The starting design was a 120-residue nanobody modelled against a DUF3024 domain-containing protein from Flavilitoribacter nigricans. It sat with CDR3 spread across a patch of helices, strands and loops, and CDR1 beside the target's C-terminal stretch.

Target sequence: MLEKVAQIFKLQHRNQHLYVMEEKQALAKARYYAMEYVEENRPPLHLRDKVDLGFSLDNRELRIFEIRPVYNDPEIKIESDVARAKYIKSRDIWKVYWKRANGNWEPYRPGGDSEVDDITEFFSLLDEDKYGAFWG

Starting nanobody: QVQLQESGGGLVQAGGSLRLSCAASGSRARIYAFGWYRQAPGKEREQVAGIRSDGSTYYADSVKGRFTISRDNDTVYLQMNSLKPEDTAVYYCAANKGPFRLGPDEFAYWGQGTQVTVSS

Backbone model:
Amino acid sequence: MLEKVAQIFKLQHRNQHLYVMEEKQALAKARYYAMEYVEENRPPLHLRDKVDLGFSLDNRELRIFEIRPVYNDPEIKIESDVARAKYIKSRDIWKVYWKRANGNWEPYRPGGDSEVDDITEFFSLLDEDKYGAFWG
Amino acid sequence: QVQLQESGGGLVQAGGSLRLSCAASGSRARIYAFGWYRQAPGKEREQVAGIRSDGSTYYADSVKGRFTISRDNDTVYLQMNSLKPEDTAVYYCAANKGPFRLGPDEFAYWGQGTQVTVSS
Repeated sequence: MLEKVAQIFKLQHRNQHLYVMEEKQALAKARYYAMEYVEENRPPLHLRDKVDLGFSLDNRELRIFEIRPVYNDPEIKIESDVARAKYIKSRDIWKVYWKRANGNWEPYRPGGDSEVDDITEFFSLLDEDKYGAFWG
Repeated sequence: QVQLQESGGGLVQAGGSLRLSCAASGSRARIYAFGWYRQAPGKEREQVAGIRSDGSTYYADSVKGRFTISRDNDTVYLQMNSLKPEDTAVYYCAANKGPFRLGPDEFAYWGQGTQVTVSS
């Protein structure tokens, strides 16, 4: 009884460690490719006061956004969200969202499925932008 | 970034036609807008045509009915018919791509231009 319970605890601990390692790898990859995406795709330098590109990665959620000045104060910048990828820890996948004109997030389903196994697929969807959902 | 390369310019008699082409390269992101601009000596650059990803088009009044903009993926065309000496100018291709958006009259990327000369 005690030996069987100890084996169950050891197995459960090992599974949690694997999830933590998978998550760490997925988030590190997401940060790397998001940095690369922003640097590769930022507008020309002379336009960056009007619009720029940024990302954040918090709480297992990658956001891609434009950076724009507020209407009546060019010194204040705001983030205008465009795309989101949420990491699903239990499945080691990313769920992809786009922002509608009404401000609501919707799952992005170009082929009926809003999931990608690898974050690089998310950036490929942004590049393709098949329906103009992200950039118009 | 995006590189734009124009072609198809040259010398043509009044009443003739030319077709300009502009190929965009250097980015995987989709190009959501193209424009054609022209600048004659001593004049300000003006937009003559534009096309967006939804297929909507714009034409300057001076070229309506004579010029047609079209696109095929990352290549934009300007068919110029019934050319007049007043159409003589350097023609520039302009484009916008994701992952940022600009207003309808603003373009981030520009070609080097191609000369169009219409003789009387």

Nothing was measured in a lab: every structure was computed, and every outcome was judged from the predicted interface. Numbering runs sequentially along each chain, without an antibody scheme.

In CDR3, Pro99 nestled against the target's Tyr37, Asn41, Leu53 and Trp135, while Phe100 lay on its Pro43 and Val51. The binder's Arg101 and Glu106 formed salt bridges with target Glu66 and Lys50, respectively, and its Ala108 and Tyr109 covered target Pro44. From CDR1, Arg30 hydrogen-bonded to the target's backbone around Asp127. Each round made replacements in the best design so far, called the parent.

Round 1 tried Y32T, P99L and Y109L, and came out far behind in the prediction. The binder's Tyr32 had only grazed the target, but Pro99 and Tyr109 had both packed their rings against it. Leucine keeps a position hydrophobic while changing its shape, so it may have fitted poorly. With no reliable pose for the variant, that remained an inference.

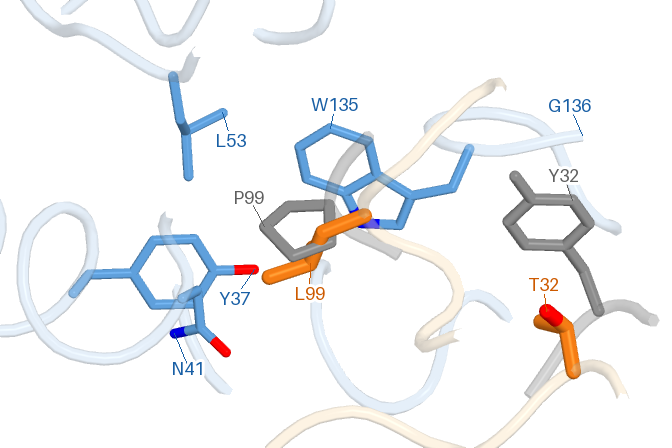
P99L and Y32T near target Tyr37, Asn41 and Trp135, with old side chains gray, new ones orange and target residues blue. These views use one predicted model apiece and draw its polar contacts as dashes; the discussion ignores those that don't recur across predictions.

In round 2, R28Y, A29V and L102H were predicted to destabilize the complex. The binder's Arg28 had leaned on target Asp127, and its Leu102 had brushed target Leu47 and Val51. Removing a positive charge beside an acid, or putting polar histidine near hydrophobic residues, could have hurt, although the new contacts were uncertain.

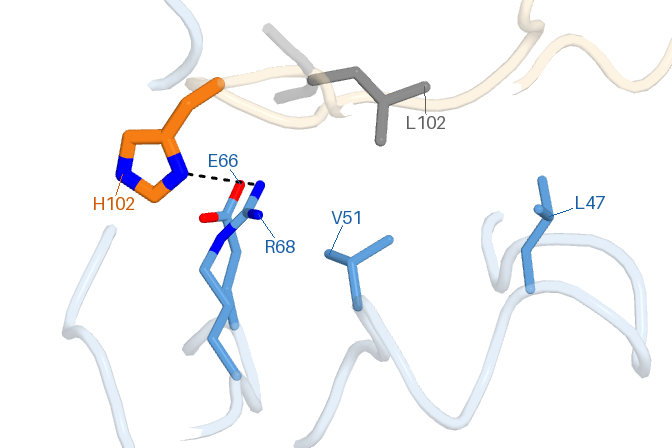
L102H beside target Leu47, Val51, Glu66 and Arg68.

Round 3 combined A29R, P99V and L102I, which fell far behind the parent in the prediction. No dependable binding position emerged. Valine and isoleucine branch close to the backbone and may have reshaped CDR3, where Pro99 had fitted against target Tyr37 and Trp135. Arginine also added bulk where the binder's Ala29 had skimmed target Asn41 and Asp127.

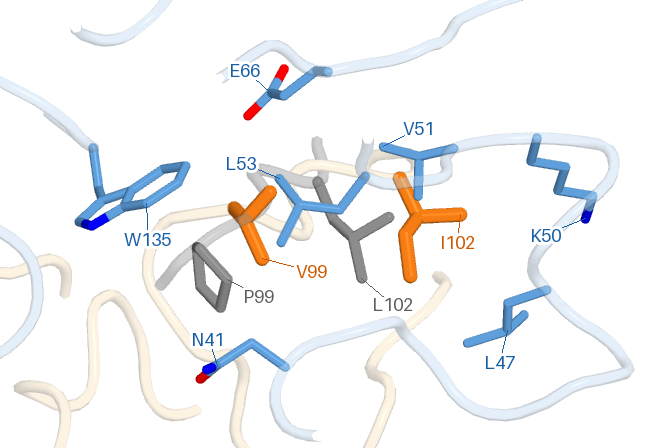
P99V and L102I with target Asn41, Val51, Leu53 and Trp135.

K97R, P99R and F107Y, in round 4, were predicted to destabilize the complex greatly. The binder's Lys97 had hydrogen-bonded to target Asn41, while its Phe107 had no consistent partner. The variant could not be placed with confidence, but a long, charged arginine seemed ill suited to the largely hydrophobic niche that had held Pro99.

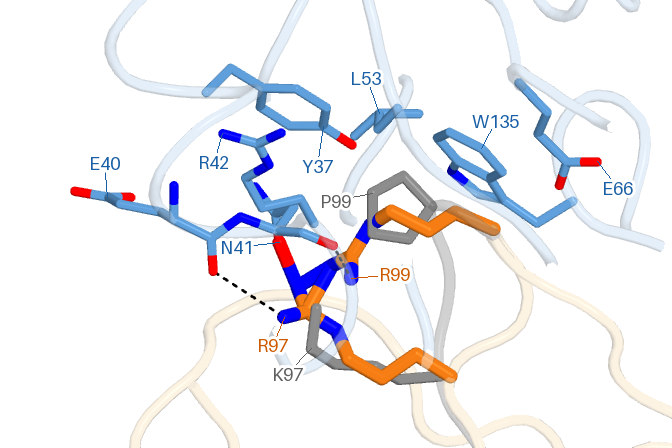
P99R and K97R among target Tyr37, Glu40, Asn41 and Trp135.

Round 5 brought G98I, P99A and F100Y, and the trio came out ahead in the prediction. Where the binder's Gly98 had hardly reached target Trp135, Ile98 packed against both Trp135 and Asn41. Ala99 kept only Trp135 from proline's target partners. Tyr100 still rested on target Pro43 and Val51, and added a hydrogen bond to the Asn41 backbone.

In CDR1, Ala29 settled onto target Asp127 and Tyr32 bonded to target Asp129, although some contacts lapsed, including the bond from binder Lys97 to target Asn41. Extra hydrophobic surface and a new hydroxyl plausibly helped, but no replacement was tested alone. All three were carried forward in the new parent.

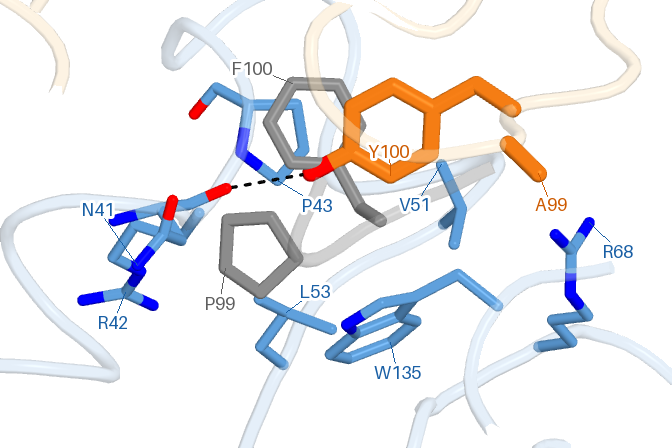
F100Y and P99A near target Asn41, Pro43, Val51 and Trp135, with the old binder laid onto the new pose.

With Y58N, L102I and F107Y, round 6 landed far behind this parent in the prediction. The binder's Leu102 had packed against target Lys50, whereas Ile102 met Val51, and its Tyr32 lost hold of target Asp129. Binder position 58 still had no steady contact, and 107 still just grazed target Leu47. These modest shifts did not readily explain so large a drop.

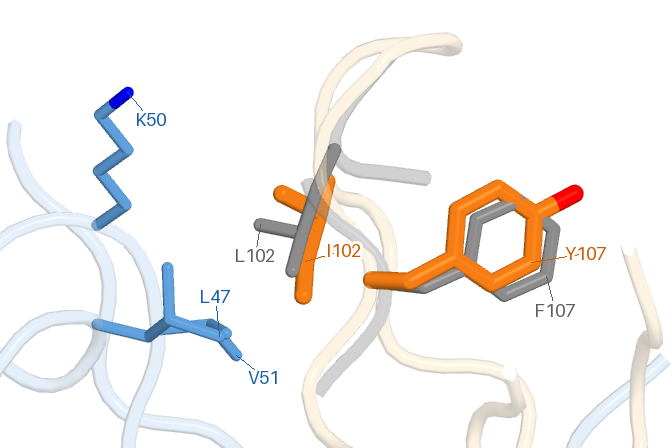
L102I and F107Y alongside target Leu47, Lys50 and Val51.

Round 7 tested A99P, Y100R and F107Y, a set predicted to destabilize the complex severely. It gave no trustworthy pose. Proline had been accommodated at binder position 99 in the starting design, so suspicion fell more on losing the Tyr100 ring from target Pro43 and Val51. Still, proline might have fitted differently next to the binder's new Ile98.

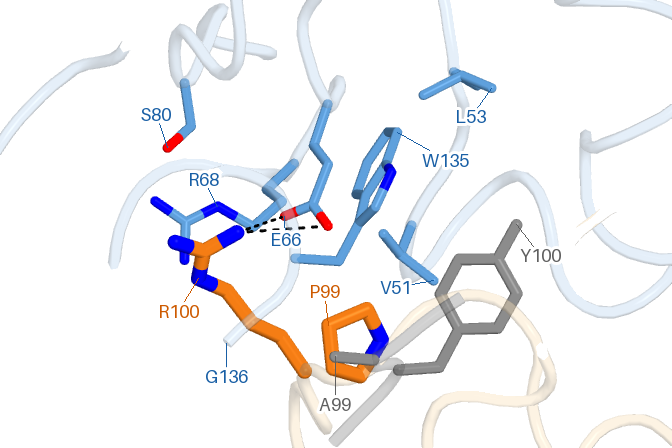
Y100R and A99P with target Val51, Leu53, Glu66 and Trp135.

E106R, F107L and Y109I followed in round 8 and came out far behind in the prediction. The parent's Glu106 had formed a salt bridge with target Lys50, so arginine probably turned an attraction into a repulsion. The binder also gave up the Tyr109 ring that had lain on target Pro44. Either loss could have mattered, and the variant's placement was unresolved.

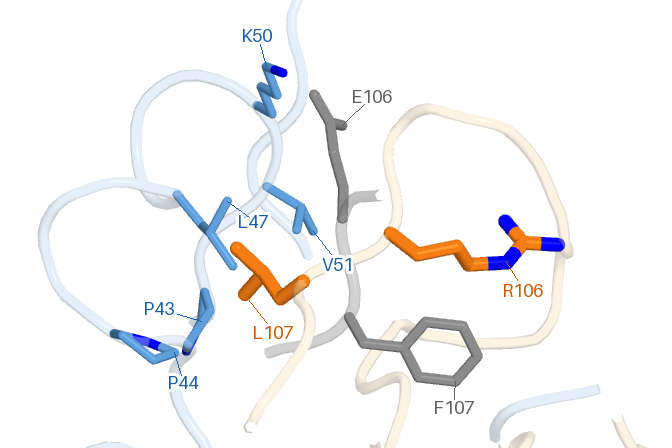
F107L and E106R near target Pro44, Leu47 and Lys50, with the variant laid onto the parent's pose.

Round 9's replacements, A33R, K97F and I98R, were predicted to destabilize the complex sharply. The parent's Lys97 had made a salt bridge with target Glu40 and a hydrogen bond to its backbone, neither of which a phenylalanine side chain can supply. Binder Arg98 put a charge where isoleucine had packed against target Trp135, while Ala33 had lacked a regular partner. No convincing pose showed how the new side chains would sit.

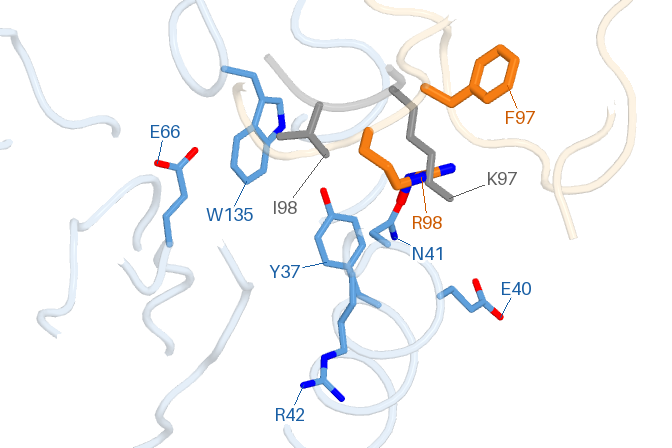
I98R and K97F beside target Glu40, Asn41 and Trp135.

In round 10, I98G, A99R and Y100F left the design far behind in the prediction. Two were reversions, giving up the isoleucine packing on target Trp135 and the tyrosine hydroxyl. The result was simply the starting nanobody with arginine in place of Pro99. Unlike the start, it had no reliable pose, which suggested that arginine at this position was itself disruptive.

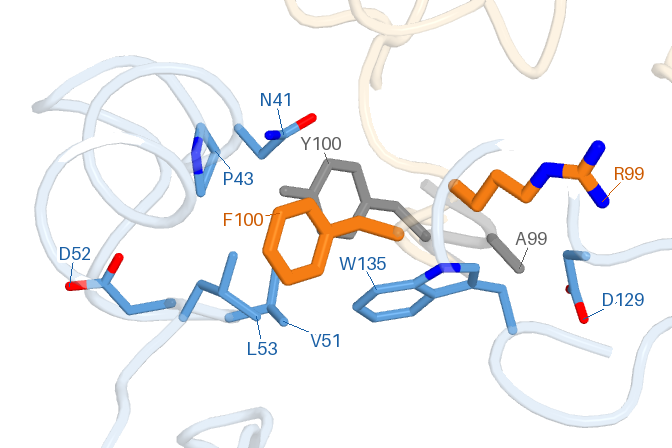
Y100F and A99R among target Asn41, Pro43, Val51 and Trp135.

Round 11 introduced F34M, S53D and F107Y, which together were predicted to stabilize the complex. Binder position 34 had no steady target contact before or after, Asp53 lost serine's faint touch on target Gly136, and Tyr107 grazed target Leu47 as phenylalanine had.

Elsewhere, the binder's Ile98 gained packing on target Asp129 and its Ala99 on target Asn41, while its Tyr32 let go of target Asp129 and Trp135. The replacements' own contacts did not explain the gain, which may have come from a subtle reseating of the loops. This variant became the parent.

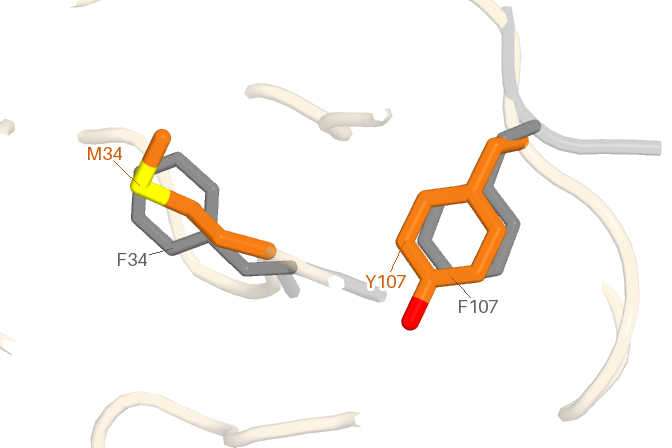
F107Y and F34M, with no target residue close enough to be drawn.

K97S, A99K and A108I put round 12 far behind the updated parent in the prediction. Serine was probably too short to reproduce Lys97's hydrogen bonds to target Glu40 and Asn41. The two binder alanines had sat against target Asn41 and Pro44, where larger side chains may have been crowded, though the variant's own arrangement stayed unclear.

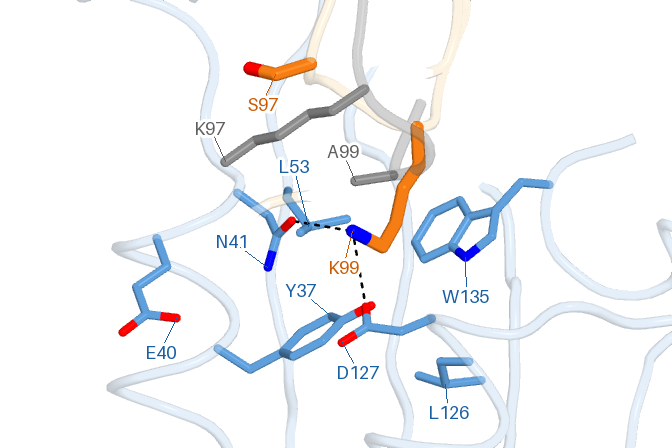
A99K and K97S with target Tyr37, Glu40, Asn41 and Trp135.

Round 13 made R28Y, E106R and A108T, and was predicted to destabilize the complex heavily. The binder's Arg28 had hovered at the edge of the target's acidic Glu36, Glu40 and Asp127, and its Ala108 had rested on target Pro44. As in round 8, a set that reversed the charge facing target Lys50 yielded no credible pose, consistent with a role for that salt bridge.

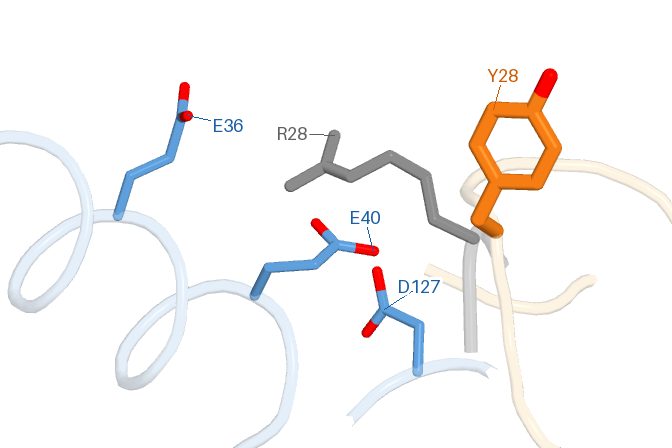
R28Y near target Glu36, Glu40 and Asp127, with the variant laid onto the parent's pose.

For Y100S, R101Y and Y107T in round 14, the prediction placed the design far behind. Serine could hardly cover target Pro43 and Val51 as Tyr100 had. The binder's Arg101 had bonded through its backbone to target Arg68 and also reached the backbone of target Trp135 and Gly136. Tyrosine lacks arginine's charge and may have suited that chain end less well, but the new contacts could not be established.

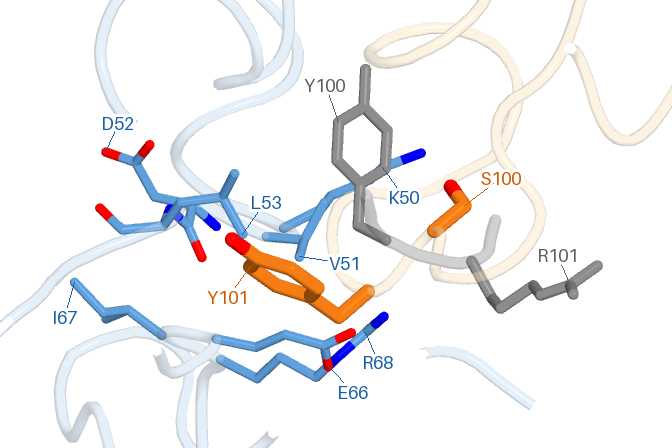
R101Y and Y100S near target Val51, Glu66 and Arg68, with the variant laid onto the parent's pose.

In round 15, R28K, R30F and A108L were predicted to destabilize the complex by a wide margin. The binder's Arg30 had hydrogen-bonded to the backbone of target Glu128 and Asp129, a job that phenylalanine's ring cannot do. Leucine may also have been too bulky beside target Pro44, whereas R28K at least preserved charge. The binder found no well-defined seat.

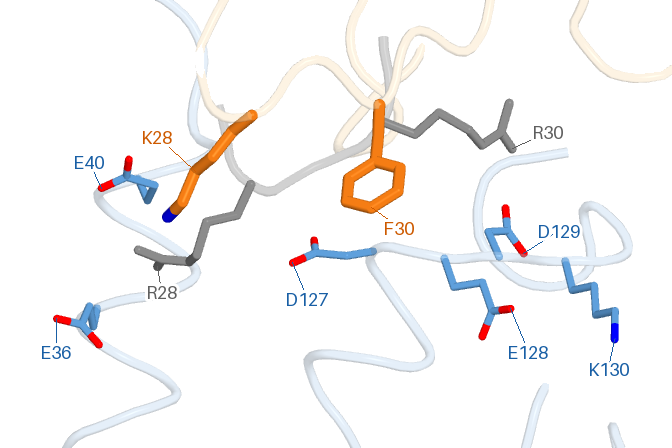
R30F and R28K alongside target Glu36, Asp127, Glu128 and Asp129.

Round 16 tried A29G, R30K and A108P, and came out far behind in the prediction. Glycine removed the methyl group that had touched target Asp127, lysine kept Arg30's charge without its broad hydrogen-bonding tip, and proline constrained the binder's backbone near target Pro44. Any of these could have contributed, and the pose was too uncertain to tell.

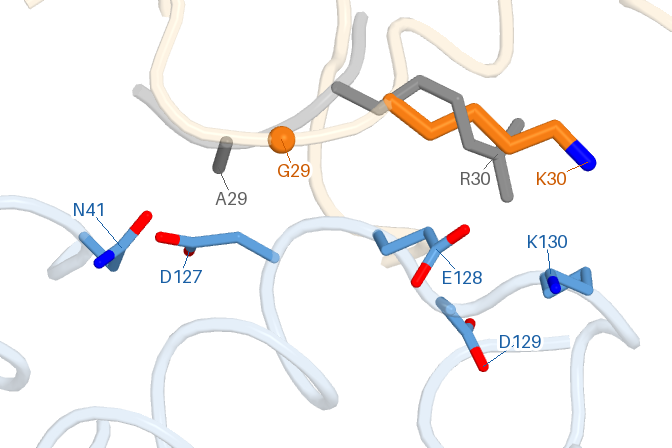
R30K and A29G beside target Asp127, Glu128 and Asp129.

The best design overall was the one from round 11, carrying F34M, S53D, G98I, P99A, F100Y and F107Y. It came out far ahead of the start in the prediction, with a moderately confident modelled interface.

Final nanobody: QVQLQESGGGLVQAGGSLRLSCAASGSRARIYAMGWYRQAPGKEREQVAGIRDDGSTYYADSVKGRFTISRDNDTVYLQMNSLKPEDTAVYYCAANKIAYRLGPDEYAYWGQGTQVTVSS

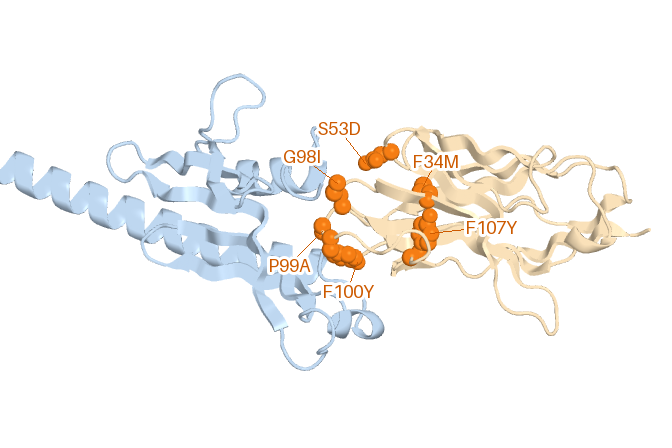
The whole final complex, with the target pale blue, the binder pale orange and side chains that differ from the start as orange spheres.

Because replacements came in groups, the lessons for single positions are mostly inferences. The predictions favored a CDR3 with a hydrophobic side chain at 98 against target Trp135, a compact one at 99 beside target Asn41, and an aromatic ring at 100 over target Pro43 and Val51. Around that core, they favored keeping the binder's polar anchors: Lys97 for target Glu40 and Asn41, Arg101 for the target's chain end, Glu106 for target Lys50, and Arg30 for the target backbone from Asp127 to Asp129. The binder's small Ala108 and aromatic Tyr109 completed the fit on target Pro44.

The predictions disfavored sets that put a branched or long, charged side chain at binder position 99, removed the ring at 100, reversed the charge at 106, enlarged 108 or replaced Arg30.